Mutations in a minibinder against a Chitinophaga DUF4907 domain-containing protein

Target sequence: MRKLCLSAAVVLILLACRRQSILRLTTEQTQHGWAYRITKKGEPLIYQENIPAIPGFHPFRSREDAQRTGQLVLSKLENRKWPSLSIREVDSLQLTR

Starting binder sequence: SRAEAFLKMLERTDDLVEAEDEHDRLMKELFKKIMKAVKEAIGKLSDKELYEKILEIVEEHMKKNGIKEIPQFFIDQAKHALLQ

Predicted structure:
């Protein structure tokens, strides 16, 4: 097995892991429900306590709903997309309203 | 200030994303208008006044470009940063 090929693959894996670790998703309980938070190297990036794409007061009803929504947003950021969700994307999450 | 913190958060978001299609281009345009408004408001507008100005910018951008879905992301982030 060639050491150069192994070294390059290890470097690529470490770079990918380092990139993923700079964005962190957490969830937390709020006064009215649940929220998700995304940070970049510990600095605030996104905080969301309401179901996005729907105006008005619609807090996440469970930690799982906040987590699923935040995971989709995180995935969009990891793919260099805008972290906003359309109504169609929100509908796909099948959130409790 | 809350406006300065919000501007830094917007700058961090801008570093992460690319404009690849028309939707992304329109969102990047809106984003830059919001960043400009926040930068100009520092030391001049209250946090509530800035939030209300951001709502106006969003509404105007939607009307100008025929956008029917509310870009709730910008509204929610502004609300969190400026009104909490």
């Amino acid at each position: 097995m060639r050491k150069l090929c192994l070294s390059a693959a290890v470097v690529l894996i470490l770079l990918a892991c380092r990139r993923q670790s700079i964005l962190r998703l957490t969830t937390e309980q709020t006064q009215h429900g649940w929220a998700y938070r995304i940070t970049k190297k510990g600095e605030p990036l996104i905080y969301q306590e309401n179901i996005p794409a729907i105006p008005g007061f619609h807090p996440f009803r469970s930690r799982e709903d906040a987590q699923r929504t935040g995971q989709l947003v995180l995935s969009k950021l990891e793919n260099r997309k805008w972290p906003s969700l359309s109504i169609r994307e929100v509908d796909s999450l099948q959130l409790t309203r | 200030s809350r406006a300065e913190a919000f501007l830094k958060m917007l700058e961090r978001t801008d570093d992460l994303v690319e404009a690849e299609d028309e939707h992304d281009r329109l969102m990047k345009e809106l984003f830059k208008k919001i960043m400009k408004a926040v930068k100009e408001a520092i030391g001049k507008l209250s946090d509530k006044e800035l939030y209300e100005k951001i709502l106006e910018i969003v509404e105007e951008h939607m009307k100008k470009n025929g956008i029917k879905e509310i870009p709730q992301f910008f509204i929610d982030q502004a609300k969190h940063a400026l009104l909490q």

Every structure and every effect on binding described here came from computation, not from experiment.

1. The first mutant combined Lys28→Leu and Gln72→Met. In the starting binder, Lys28 on helix 2 lay against target Trp82, and Gln72 on helix 4 touched target Ala53. The pair was predicted to be advantageous and became the current lead. Leu28 stayed on the tryptophan, while Met72 covered target Ala53 and took over target Pro55 from binder Ile70. Nonpolar side chains probably suited these nonpolar partners, though neither mutation was tested alone. Elsewhere, binder Asp15 gained a salt bridge to target Lys40.

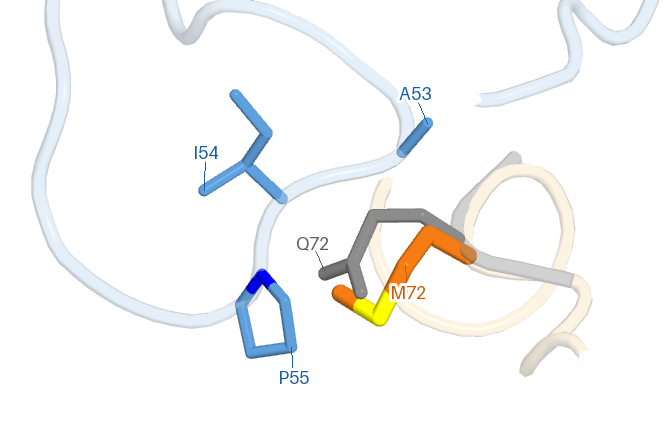
Gln72→Met, with the old side chain in gray, the new one in orange, and target Ala53, Ile54 and Pro55 in blue. Only one of the repeated predictions is pictured each time, with dashes for its possible hydrogen bonds; the description keeps to bonds found in a majority of the models.

2. Leu16→Glu changed a helix 1 residue that nestled among target Lys40, Leu45 and Leu77. This mutation was predicted to be damaging and was dropped. Glu16 formed a salt bridge with the lysine but lost both leucines, suggesting that an ion pair could not repay the cost of bringing a charge into a largely hydrophobic patch.

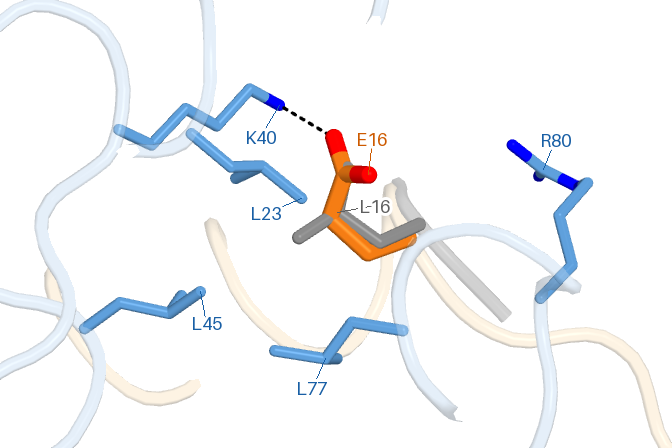
Leu16→Glu beside target Leu23, Lys40, Leu45, Leu77 and Arg80.

3. Asp15→Met replaced the neighboring residue, which had a salt bridge to target Lys40 and a backbone hydrogen bond to target Arg80. It was predicted to be damaging, so the current lead stood. Met15 only grazed those two residues, and binder Asp24 lost its hold on target Trp82. The missing charge pair was a likely contributor.

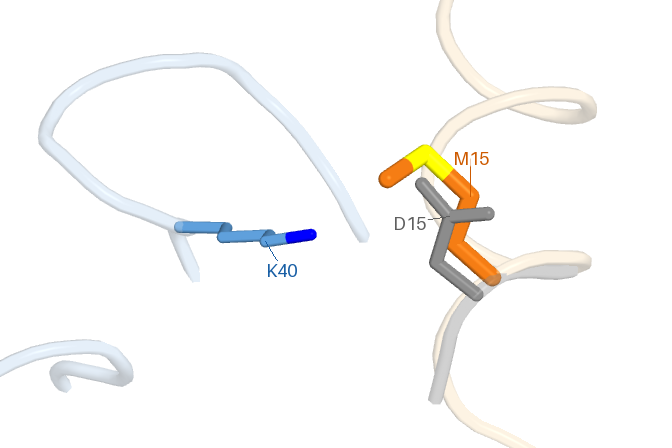
Asp15→Met next to target Lys40.

4. Glu18→Gln came with Phe73→Arg. Glu18, in the loop after helix 1, held target Arg80 through packing, a salt bridge and a hydrogen bond between backbones. Phe73 on helix 4 sat against target Ile46, Trp82, Pro83 and Ser84. Predicted to be severely damaging, the mutant was discarded. Gln18 lost only the salt bridge, whereas Arg73 kept just the proline, hydrogen bonding to its backbone, and binder Gln77 lost its bonds to target Tyr47 and Gln48. Putting a charge in the aromatic ring's mostly nonpolar site was plausibly costly, but this pair could not separate the two effects.

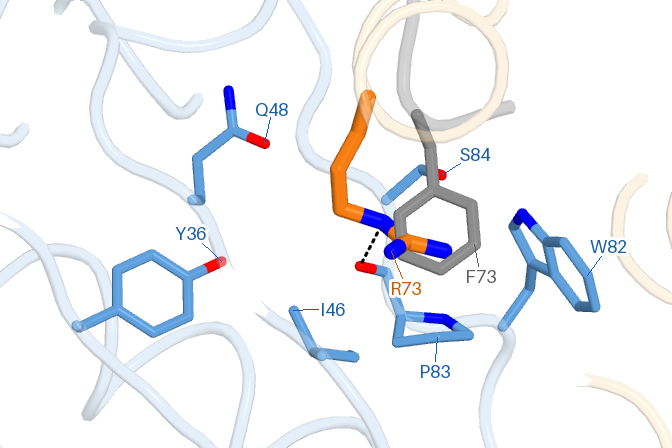
Phe73→Arg among target Ile46, Gln48, Trp82, Pro83 and Ser84.

5. Met9→Tyr and Thr13→Arg altered successive turns of helix 1, where Met9 rested on target Leu45 and Thr13 brushed target Leu45 and Trp82. Together they were predicted to be highly damaging and were not kept. The binder could not be placed reliably on the target, leaving no new contacts to interpret. Two larger side chains, one of them charged, may have fitted this hydrophobic surface poorly.

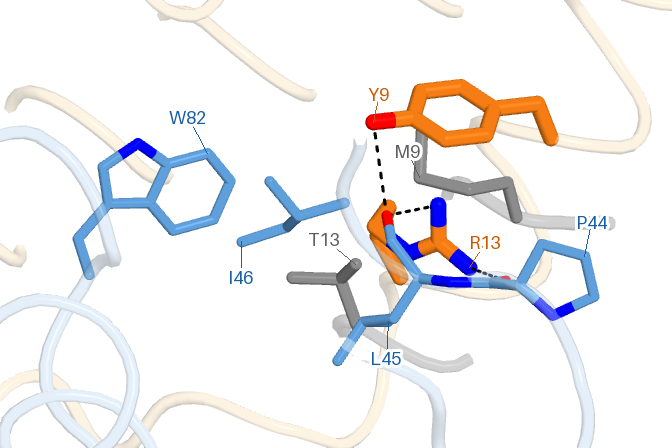
Met9→Tyr and Thr13→Arg with target Pro44, Leu45, Ile46 and Trp82.

6. Arg12→Phe was paired with Glu69→Ile. Arg12 on helix 1 lay along target Glu43 and Pro44 and made hydrogen bonds with target Lys40 and Pro44. Glu69, in the loop before helix 4, touched target Ser86 and Ile87 and hydrogen bonded to the latter's backbone. The combination was predicted to be strongly damaging and was set aside. Phe12 retained only target Glu43, and Ile69 scarcely reached target Ile87. Lost polar anchoring was a likely cause, though either position could have been responsible.

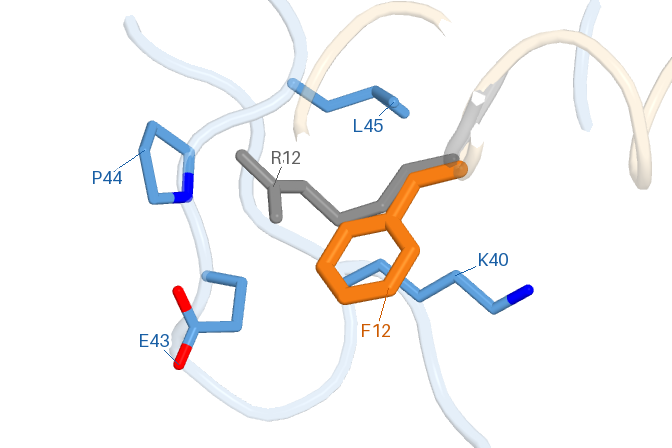
Arg12→Phe near target Lys40, Glu43, Pro44 and Leu45.

7. Glu20→Gln removed the charge from a loop residue that had no lasting contact with the target. The change was predicted to be advantageous, making this mutant the current lead. Gln20 hydrogen bonded to the backbone of target Asn79. An amide can donate a hydrogen bond to a backbone carbonyl, as a carboxylate cannot, which may explain the gain.

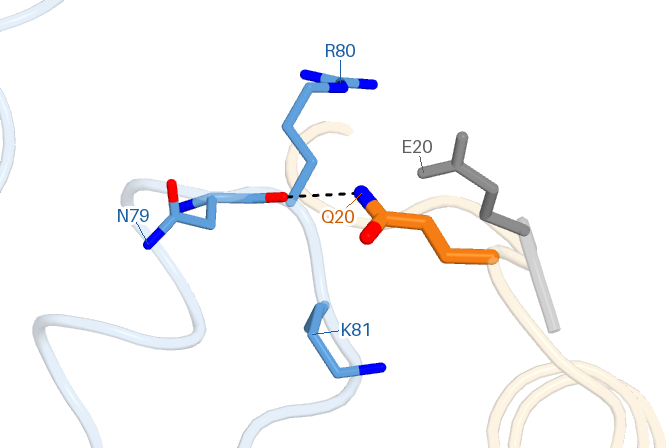
Glu20→Gln beside target Asn79, Arg80 and Lys81.

8. The next mutant carried Thr13→Ile and Phe31→Asn. Thr13 only skimmed target Leu45 and Trp82, while Phe31 on helix 2 leaned on that same tryptophan. The pair was predicted to be advantageous, and both mutations entered the current lead. Ile13 packed against target Leu45, Trp82 and Pro83, and Asn31 still touched the tryptophan. Fuller hydrophobic packing at position 13 was a plausible reason, although it was not isolated. Binder Asp15 also lost its salt bridge to target Lys40.

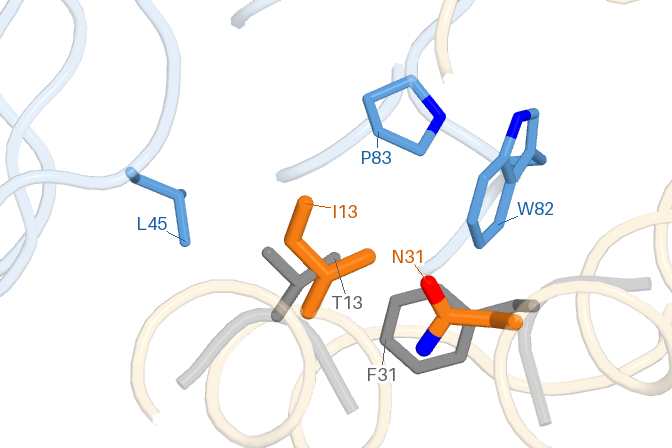
Thr13→Ile and Phe31→Asn around target Leu45, Trp82 and Pro83.

9. His23→Glu and Ile54→Val involved a helix 2 residue that lightly touched target Trp82 and Ser84 and a helix 3 residue without stable target contacts. They were predicted to be tolerated, with no real gain, so the current lead stayed. Glu23 grazed the serine and Val54 remained unengaged, as might be expected of peripheral positions.

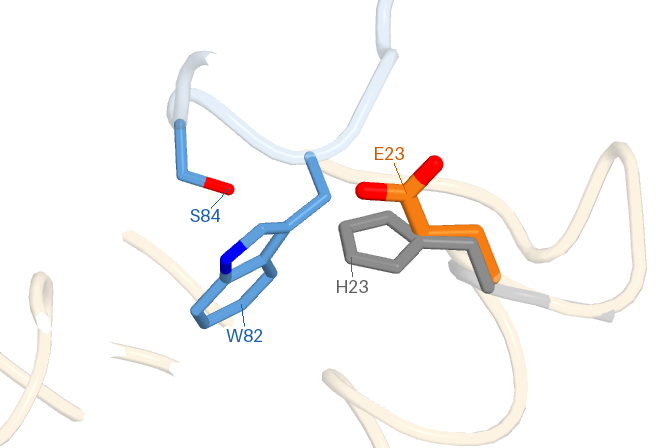
His23→Glu near target Trp82 and Ser84.

10. Arg12→Trp replaced the arginine that touched target Glu43 and hydrogen bonded to the backbone of target Pro44. Predicted binding hardly moved, so the mutation was tolerated but not adopted. Trp12 lost the hydrogen bond but spread across target Lys40, Glu43 and Leu45, and binder Lys8 gained a salt bridge to that glutamate. These contacts may have compensated in a way that the smaller phenylalanine in mutant 6 had not.

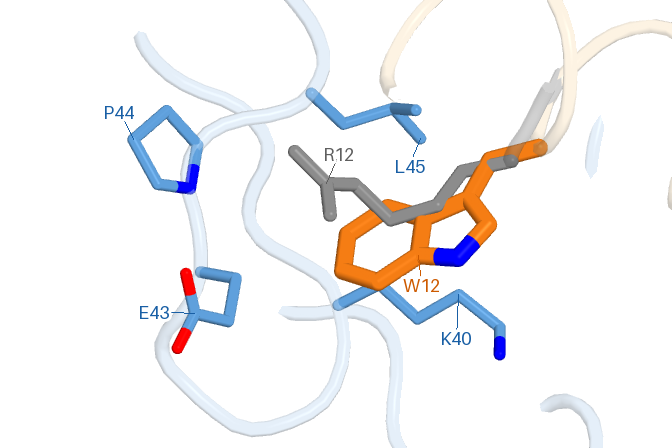
Arg12→Trp with target Lys40, Glu43, Pro44 and Leu45.

11. Glu18→Gln returned, this time with Gln20→Ala. Glu18 had its salt bridge to target Arg80, while Gln20 bonded to the backbones of target Asn79 and Arg80 and touched target Lys81. The mutant was predicted to be tolerated, leaving the current lead in place. Gln18 kept its packing and backbone bond, but Ala20 disengaged, and the contacts did not explain why that cost so little. The result pointed to Phe73→Arg as the likelier source of damage in mutant 4.

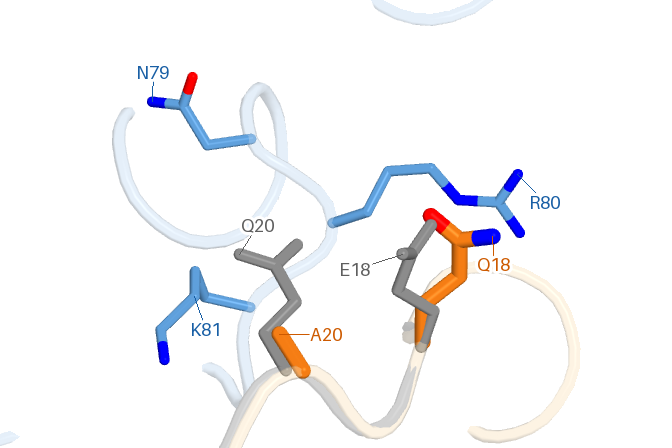
Glu18→Gln and Gln20→Ala alongside target Asn79, Arg80 and Lys81.

12. Leu16→Val and Glu18→Phe changed the leucine lying among target Lys40, Leu45 and Leu77 and the glutamate paired with target Arg80. Predicted to be tolerated without benefit, they were not carried forward. Val16 lost target Leu45 but held the other two, and Phe18 preserved the packing and backbone bond with the arginine. A smaller hydrophobic residue seemed adequate at position 16, perhaps helped by the restored salt bridge between binder Asp15 and target Lys40.

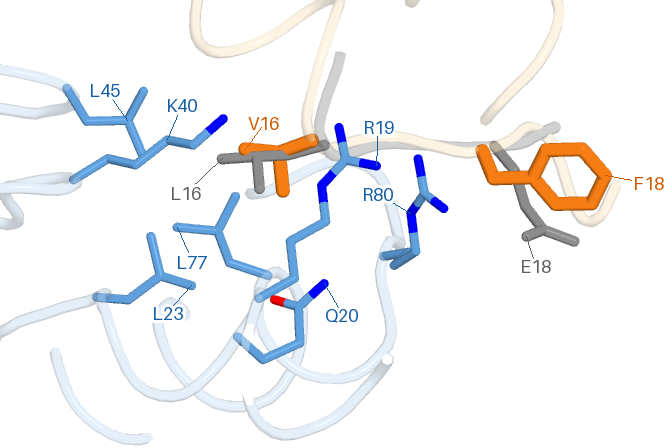
Leu16→Val and Glu18→Phe with target Lys40, Leu45, Leu77 and Arg80.

13. Leu16→Tyr altered the same hydrophobic contact, together with Asp76→Asn on helix 4, where the aspartate hydrogen bonded to target Gln48. This pair was predicted to be tolerated, roughly matching the current lead without replacing it. Tyr16 gave up target Leu45 but added packing against target Leu23 and Arg80, while Asn76 touched the glutamine without bonding to it. Position 16 apparently accepted a change in size more readily than a negative charge.

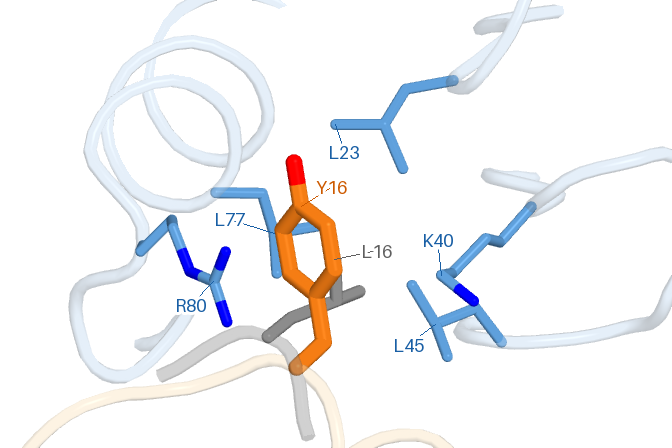
Leu16→Tyr among target Leu23, Lys40, Leu45, Leu77 and Arg80.

14. Asp21→Pro was combined with His23→Leu. Asp21, in the loop before helix 2, formed a salt bridge with target Lys81, and His23 brushed target Trp82 and Ser84. The mutant was predicted to be very damaging and went no further. Pro21 barely reached the lysine, Leu23 had no persistent contact, and binder Leu16 and Gln20 lost hydrogen bonds to target Arg80 and Asn79, respectively. Besides removing a charge, proline may have distorted the loop, although it was not tested alone.

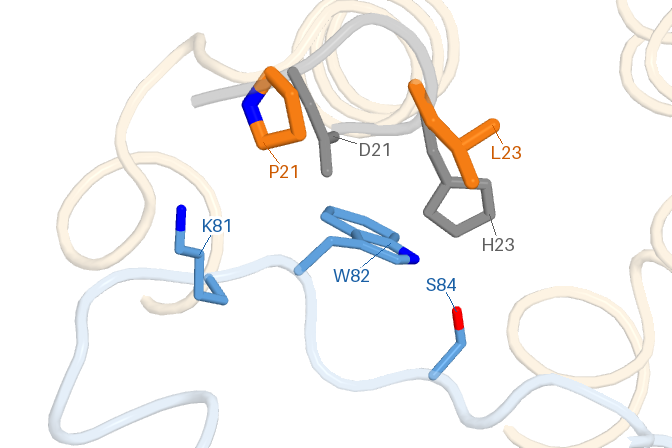
Asp21→Pro and His23→Leu near target Lys81, Trp82 and Ser84.

15. Glu18→Tyr, by itself, replaced the salt bridge partner of target Arg80. It was predicted to be tolerated, and the current lead was unchanged. Like glutamine and phenylalanine before it, tyrosine kept the packing and the bond between backbones, suggesting that the charge here was dispensable.

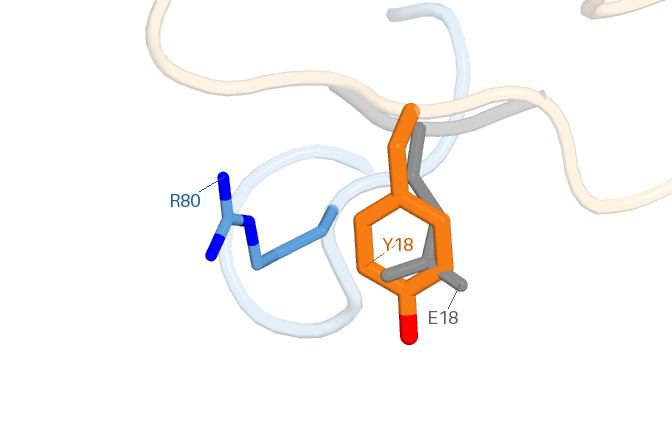
Glu18→Tyr beside target Arg80.

16. Asp15→Gln accompanied His80→Val. By now Asp15 only grazed target Arg80, while His80 on helix 4 rested on target Tyr47. The two were predicted to be tolerated but brought no improvement and were left out. Val80 still met the tyrosine, and Gln15 made only glancing contacts. Unlike in mutant 3, position 15 had no salt bridge to lose, which could explain the milder result.

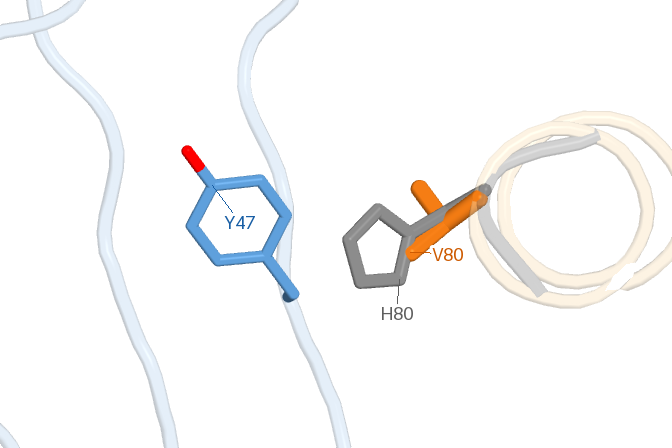
His80→Val next to target Tyr47.

17. Val17→Ile enlarged a loop residue lying against target Lys81 and Trp82. The extra carbon was predicted to be tolerated, with too little effect to displace the current lead. Ile17 also reached target Arg80, but binder Gln20 lost its bond to that residue and binder Leu16 slipped off target Leu77, so gains and losses may have cancelled.

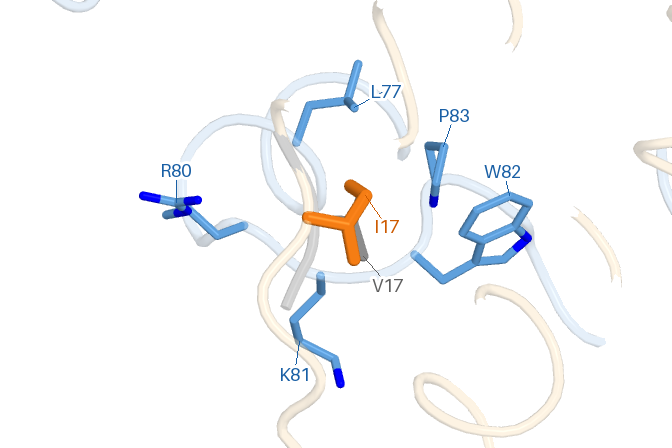
Val17→Ile with target Leu77, Arg80, Lys81, Trp82 and Pro83.

18. Asp24→Tyr and Leu28→Arg both fell on helix 2. Asp24 formed a salt bridge with target Lys81 and hydrogen bonded to the backbone of target Trp82, the residue Leu28 rested against. This mutant was predicted to be damaging and was rejected. Tyr24 touched both target residues but made neither polar interaction, and Arg28 hardly met the tryptophan. Either loss could have accounted for the decline.

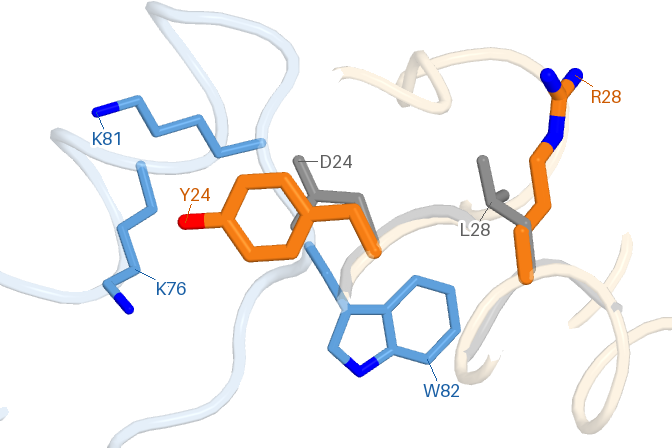
Asp24→Tyr and Leu28→Arg near target Lys76, Lys81 and Trp82.

The best design overall was mutant 8, carrying Thr13→Ile, Glu20→Gln, Lys28→Leu, Phe31→Asn and Gln72→Met. Its interface was modelled with confidence, and its predicted binding was far better than that of the starting design.

Final binder sequence: SRAEAFLKMLERIDDLVEAQDEHDRLMLELNKKIMKAVKEAIGKLSDKELYEKILEIVEEHMKKNGIKEIPMFFIDQAKHALLQ

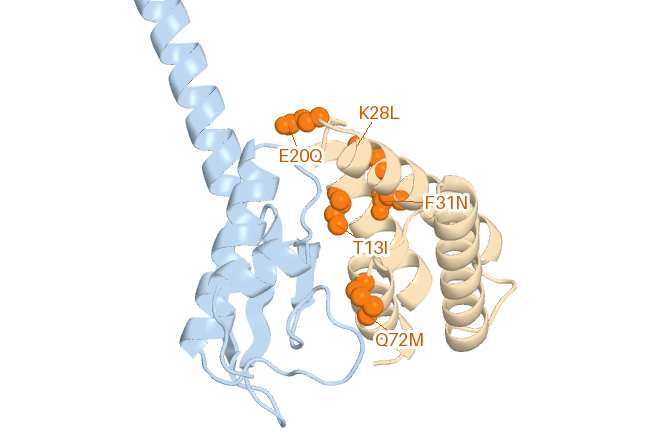
The final complex, with the target in pale blue, the binder in pale orange and the side chains that differ from the start as orange spheres.

For this target, the predictions favored hydrophobic coverage of its Trp82, Pro83, Leu45 and Ile46. In the best design, that came from binder Met9, Ile13, Leu16, Val17, Met27, Leu28, Phe73 and Phe74, with Met72 extending it to target Ala53 and Pro55. Polar anchors surrounded this core: binder Asp21 and Asp24 paired with target Lys81, binder Glu69 bonded to the backbone of target Ile87, and binder Gln77 bonded to target Tyr47 and Gln48. Support for many of these positions came from paired mutations or from contacts alone.

The predictions left room for leucine, valine or tyrosine at binder position 16, arginine or tryptophan at 12, and varied side chains at 18, where the backbone bond persisted. At 20 they favored a neutral residue over glutamate. They argued against putting charges on the hydrophobic face, most clearly at 16 and probably at 13, 28 and 73, against proline at 21, and against giving up the acidic anchors at 21, 24 and 69, or at 15 when it was paired with target Lys40.